Engineer: The target is a GNAT family acetyltransferase from Marinobacterium stanieri.

Target sequence: MVRSLLTEGEVHLRGYQPEDAPALWRLFFDTVRRVNRRDYSAAQVEAWASEDIDPLDWQALLDHNRPFIVEQSGRILGYADVQPDGLIDHFFCHWQAQGKGVGTRLMVHIELQAQRLDLNALHAHVSLTAEPFFKRFGFEVVKREVVQVRGQSLPRCLMRKDLSSK

Starting minibinder: MDSLFSYLLRRFRRNKDNFIRAVRKALDEDPGLSPDQKREVLDALESDPHDSDEAREVLREAAALLSPDVLDRVFRYLSSEIFPSPV

Computed backbone of the complex, before any changes:
């Protein structure tokens, strides 16, 4: 995966800036509607990534979360965050970059940040689509749940990875 | 924190009752505040501001009584109504 990214230009990881918010919205919007469509209905993904979401509310989320961005030759390939309490609130890879190691790069960085923060665990509310990926990185399902989003019921699960004794 | 306060003010003005519900929920989870302190915050938020300057002052007064942890929890509750999304 790394070799594939290097042949298209150098991949690097950087911090979020407010100017990134529109590009990250497009990545989030397109990924939910194209990739999560594998496990969610059209109505569910349209409620999830709604066209009616206020751009200022989107920017406020990103400003608060301070995500990491993986980019290559000026193209944003993915983003994710890790919060001081071990929550991963967002984790999204560009729909055209699926299976190219972007998710692995993001997760490796999250775990490095978890070490720096001396966290005992990571946790996330994981989509049906992302569940196999998180399992491969050692997360386990704690609880299956359904969240209500703009008139739709979205199944998801709370997953946790224990980091203690490392 | 200007970004957090601006967000909270926008949400407070958008739907005061919903904002107060989020604050009440965040306060109910806080082990360090007395019932009187919680009441003081909620009473401040029940004001009916007539313009954005009054709303800003109402929110500033209420927020001054809260810890950063409670404000962060309020943000999380409000944001999760818009972005309850899984990863």
């Amino acid at each position: 995966m790394v070799r594939s990214l290097l042949t298209e230009g150098e991949v690097h990881l950087r911090g979020y800036q407010p100017e990134d918010a529109p590009a990250l919205w497009r990545l989030f919007f397109d990924t939910v509607r194209r990739v999560n469509r594998r496990d969610y209905s059209a109505a569910q993904v349209e409620a999830w990534a709604s066209e009616d979401i206020d751009p200022l509310d989107w920017q406020a989320l990103l400003d608060h979360n301070r995500p990491f961005i993986v980019e290559q030759s000026g193209r944003i390939l993915g983003y994710a965050d890790v919060q001081p309490d071990g929550l991963i609130d967002h984790f999204f890879c560009h729909w055209q970059a699926q299976g190219k190691g972007v998710g692995t790069r993001l997760m490796v960085h999250i775990e490095l940040q978890a070490q720096r923060l001396d966290l005992n665990a990571l946790h996330a509310h994981v989509s049906l689509t992302a569940e196999p990926f998180f399992k491969r990185f050692g997360f386990e399902v704690v609880k299956r749940e359904v969240v209500q989003v703009r008139g739709q019921s979205l199944p998801r699960c709370l997953m946790r990875k224990d980091l203690s004794s490392k | 924190m200007d970004s957090l306060f601006s967000y909270l003010l926008r949400r407070f003005r958008r739907n005061k009752d919903n904002f107060i519900r989020a604050v009440r929920k965040a306060l109910d989870e806080d082990p360090g505040l007395s019932p009187d302190q919680k009441r003081e915050v909620l009473d401040a938020l029940e004001s009916d501001p007539h313009d954005s300057d009054e709303a800003r002052e109402v929110l500033r007064e209420a927020a001054a009584l809260l810890s950063p942890d409670v404000l962060d929890r309020v943000f999380r509750y409000l944001s999760s109504e818009i972005f309850p999304s899984p990863v």

Analyst: All structures and binding outcomes here are computed, and none is measured.

Engineer: The first round mutates the binder with D69→I/S85→R. D69 in helix 5 has no lasting target contact, and loop residue S85 grazes target D89 and R156. What happens?

Analyst: Predicted affinity falls, so the start remains the parent sequence. R85 forms a salt bridge with target D89 and lies against L87 and H125, while I69 stays off the interface. These contacts don't explain the loss.

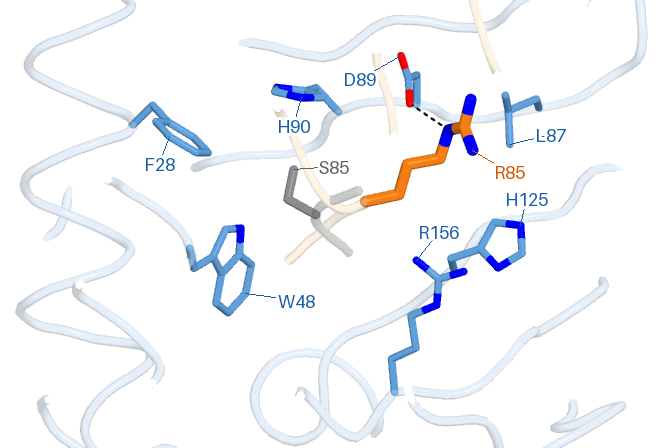
S85→R near target L87, D89 and H125, with the old side chain gray, the new one orange and target residues blue. Only one of the repeated predictions is pictured each time, with dashes for its possible hydrogen bonds; a bond that most other predictions lack is treated as absent in the text.

Engineer: What about R14→L/R76→Y? R14 in helix 1 pairs with target D54 and D57. R76 in helix 5 pairs with target D89 and hydrogen-bonds to N65 and Q83.

Analyst: The pair is inferior by the score. L14 loses touch with the target, and Y76 only rests on target L87. Removing positive charges from an acidic surface probably hurts.

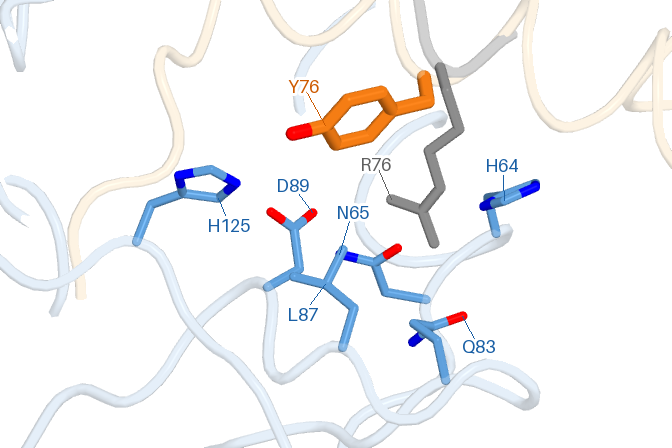
R76→Y near target N65, Q83, L87 and D89.

Engineer: And S79→A/P86→L? S79 in helix 5 brushes target L61, and loop residue P86 sits against target W48 and S127.

Analyst: Predicted affinity rises, and this becomes the parent sequence. A79 still only brushes target L61. L86 keeps proline's contacts and adds target R156, which also gains a hydrogen bond from the binder's S85 backbone. Leucine may fill the space better, though the mutations aren't tested separately.

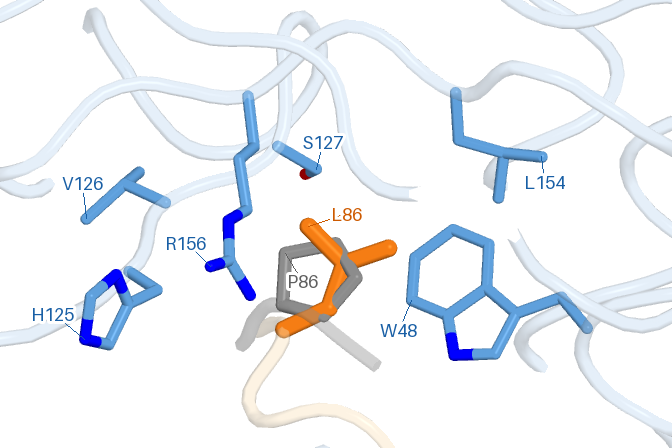
P86→L among target W48, S127 and R156.

Engineer: Next is R14→S/S85→D. R14 has its aspartate partners, and S85 now also hydrogen-bonds to target D89 and touches H125.

Analyst: This is predicted to weaken binding. S14 gives up the salt bridges, and the binder's D85 puts negative charge beside target D89. Either could be costly.

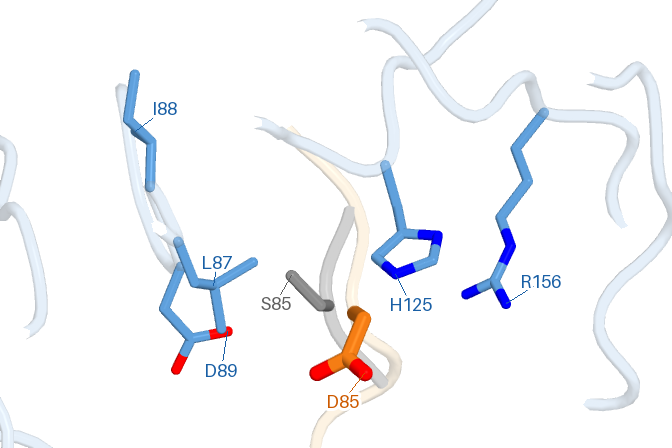
S85→D beside target D89 and H125.

Engineer: How about R10→M/F83→W? R10 in helix 1 pairs with target D57, leans on L56 and hydrogen-bonds to its backbone. Loop residue F83 nestles among target I53, D57, W58 and L61.

Analyst: Predicted affinity is lower. M10 keeps only the packing on target L56, and W83 loses target D57. The larger ring may fit this mostly hydrophobic site less well.

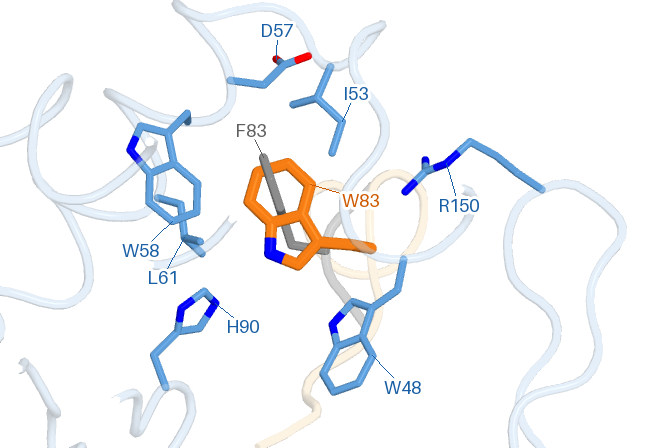
F83→W among target I53, D57, W58 and L61.

Engineer: Then R10→E/V87→A? R10 is as before. Terminal V87 touches target H90, F91, V126 and F134, and its backbone hydrogen-bonds to H125 and S127.

Analyst: Predicted affinity is about the same, so the parent sequence stays. E10 just touches target L56, suggesting that R10's salt bridge is dispensable. A87 packs only against target F134 but keeps the backbone bonds, which may matter more.

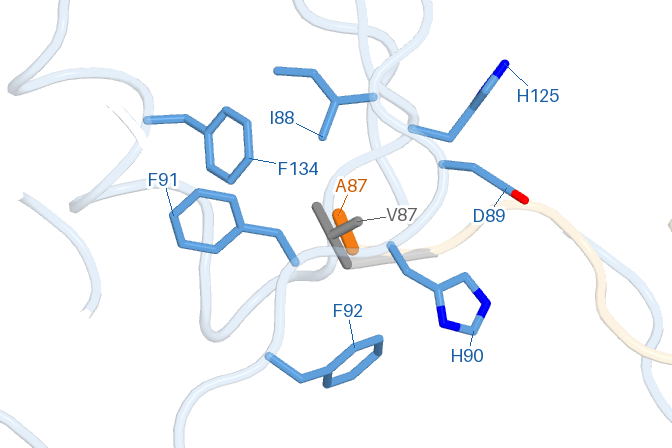
V87→A near target F91, H125 and F134.

Engineer: What of F75→Y/I82→M in helix 5? F75 covers target A60, L61 and H64. I82 touches target I53 and D57, and its backbone bonds to R150.

Analyst: Together they are inferior by the score. Y75 retains only target H64, and M82 loses target I53. Reduced hydrophobic packing is the likely cause.

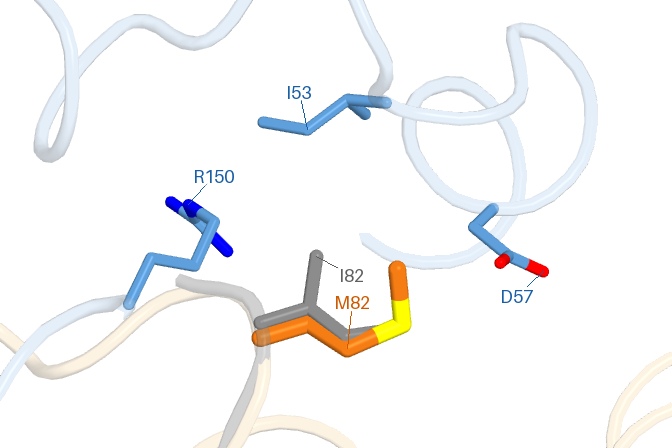
I82→M near target I53, D57 and R150.

Engineer: And S85→D/L86→F? S85 bonds to target D89, while L86 lies against target W48, S127 and R156.

Analyst: Predicted affinity falls. F86 reaches further, adding target Y40, V126, V147 and L154, but the binder's D85 again faces target D89. Repulsion may outweigh the extra packing, so phenylalanine's own effect is unclear.

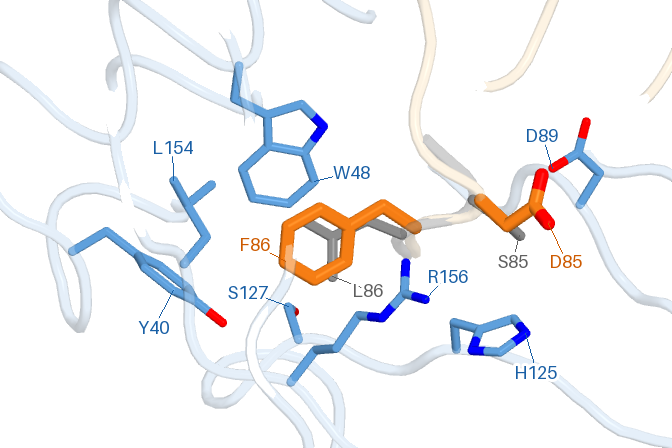
S85→D/L86→F near target Y40, W48, D89 and R156.

Engineer: Now A79→W/P84→I. A79 skims target L61, and loop residue P84 rests on target V147 and V149.

Analyst: Predicted affinity is far lower, although W79 meets target L61, H64 and N65, and I84 adds target W48. The contacts don't account for that. Tryptophan may crowd the helix, or the loop may need proline's rigidity.

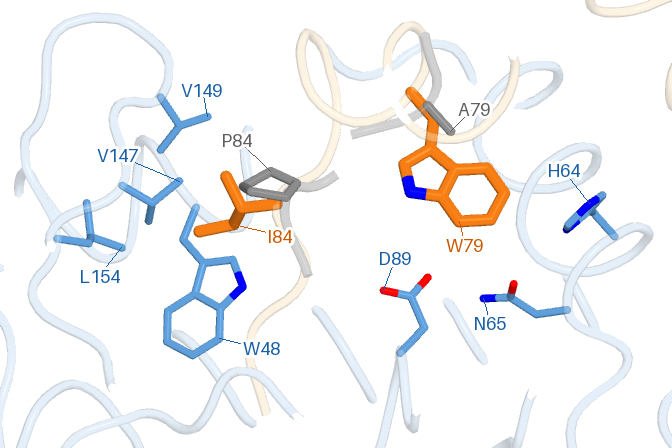
A79→W/P84→I near target W48, H64, N65 and V149.

Engineer: What about Y7→F/S85→R? Y7 in helix 1 lies on target D57 and A60, and S85 bonds to target D89.

Analyst: This is predicted to strengthen binding and becomes the parent sequence. F7 keeps the same contacts. R85 lies along target L87 and H125, with no salt bridge to D89. Binder R11 now pairs with target D57 as R14 loses its bridges, and binder L86 gains target L154. Since S85→R also appears in a losing pair, its value may depend on the surrounding sequence, or Y7→F may supply the gain.

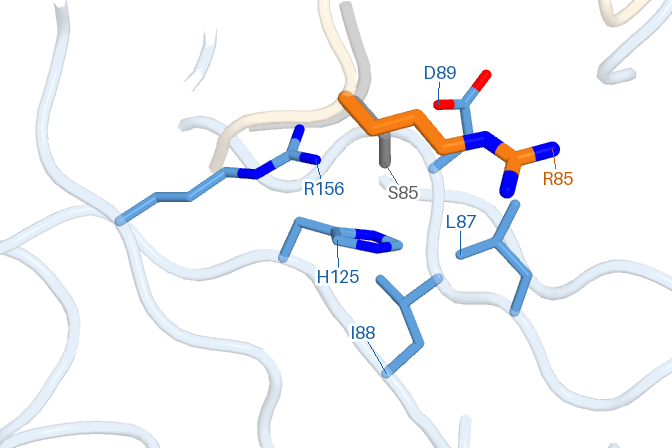
S85→R near target L87, D89 and H125.

Engineer: Next, R10→K/V87→I? R10 contacts target L56 and D57, and V87 sits by target H90, F91, V126 and F134.

Analyst: Predicted affinity is essentially unchanged, and neither mutation is kept. K10 pairs with target D54 and D57. I87 trades target V126 for F92 and A124, preserving the backbone bonds. Both positions seem tolerant.

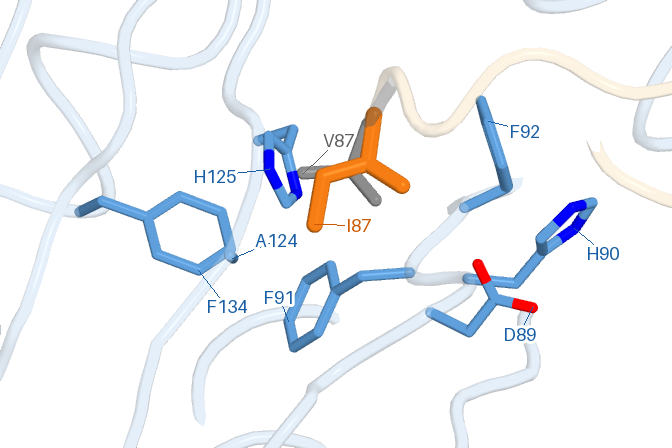
V87→I among target F91, F92, A124 and F134.

Engineer: And F7→W/F75→M? F7 touches target D57 and A60, and F75 spans target A60, L61 and H64.

Analyst: Predicted affinity is lower. W7 hydrogen-bonds to target D57, but M75 loses target L61, and binder S3 and R10 lose their hydrogen bonds to the target. Both losing variants at 75 give up target L61, suggesting that this contact matters.

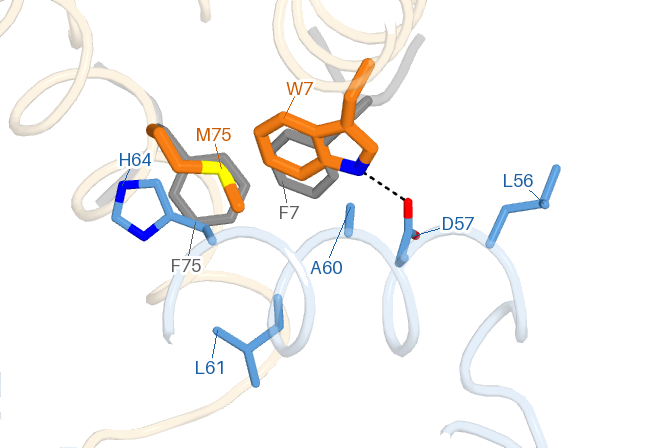
F7→W/F75→M near target D57, A60, L61 and H64.

Engineer: How does D72→S/V87→I fare? D72 in helix 5 hydrogen-bonds to target H64, and V87 has its usual packing and backbone bonds.

Analyst: It is level by the score, so the parent sequence stands. S72 still bonds to target H64, and I87 reaches target F92 with its backbone bonds intact. Position 72 apparently needs no charge.

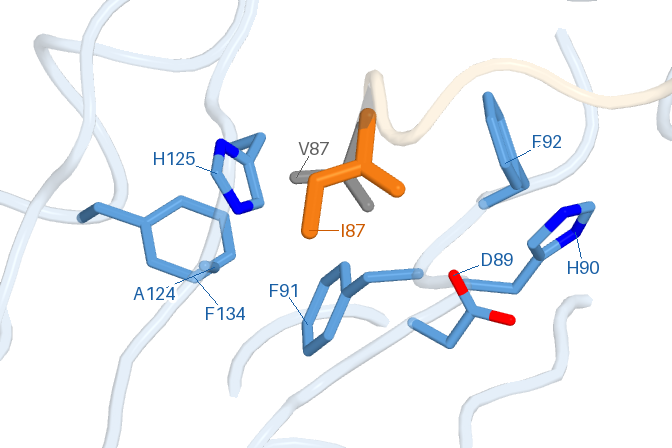
V87→I near target H90, F91, F92 and F134.

Engineer: What about F7→E/P84→F? F7 lies on target D57 and A60, and P84 now touches only target V149.

Analyst: Predicted affinity falls sharply. E7 brings like charge near target D57, and binder R11 loses its bridge there, though R14 regains its own. F84 still touches only target V149. Repulsion is plausible, but both large losses also remove P84, which may hold the loop's shape.

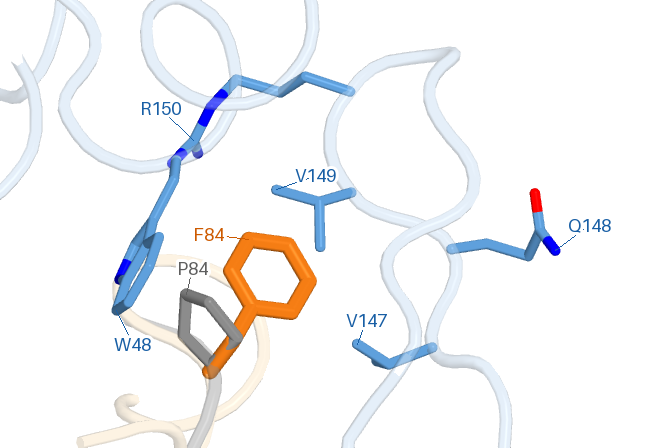
P84→F beside target V147 and V149.

Engineer: And D72→S/V87→N? D72 bonds to target H64, and V87 sits by target F91 and F134, its backbone bonded to H125 and S127.

Analyst: Predicted affinity holds steady, and neither is kept. S72 preserves its bond. N87 adds hydrogen bonds to the backbone of target D89, F91 and H125. The original backbone bonds survive every substitution at 87, which likely explains its tolerance.

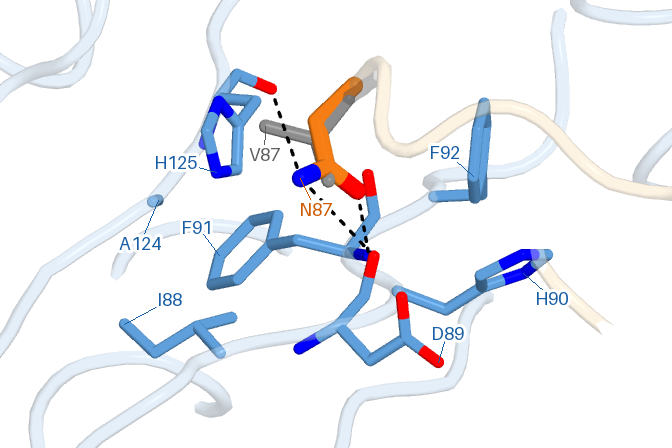
V87→N near target D89, F91 and H125.

Engineer: Which design is best overall?

Analyst: The one carrying Y7→F/S79→A/S85→R/P86→L, which is superior to the start by the score.

Final sequence: MDSLFSFLLRRFRRNKDNFIRAVRKALDEDPGLSPDQKREVLDALESDPHDSDEAREVLREAAALLSPDVLDRVFRYLASEIFPRLV

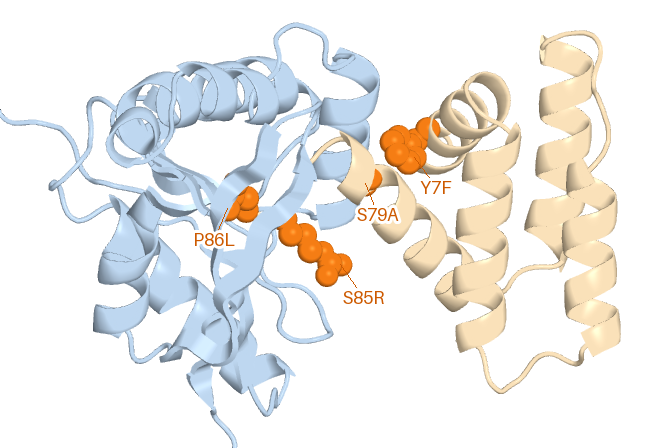
The final complex, with the target pale blue, the binder pale orange and side chains that differ from the start as orange spheres.

Engineer: What does this target want from a binder?

Analyst: The predictions favor hydrophobic packing by binder F7, F75, I82 and F83 across target I53, D57, W58, A60, L61 and H64. They also favor arginines near the target's aspartates, from helix 1 and position 76, though R10 seems replaceable.

In the binder's tail, they favor proline at 84, leucine at 86 against target W48, and backbone bonds from 87 to target H125 and S127, with latitude in that side chain. R85 suits the best design, and serine or aspartate serves at 72.

Since all mutations come in pairs, the cautions are inferences: avoid acids at binder positions 7 and 85, bulk at 79 or 83, and replacing P84.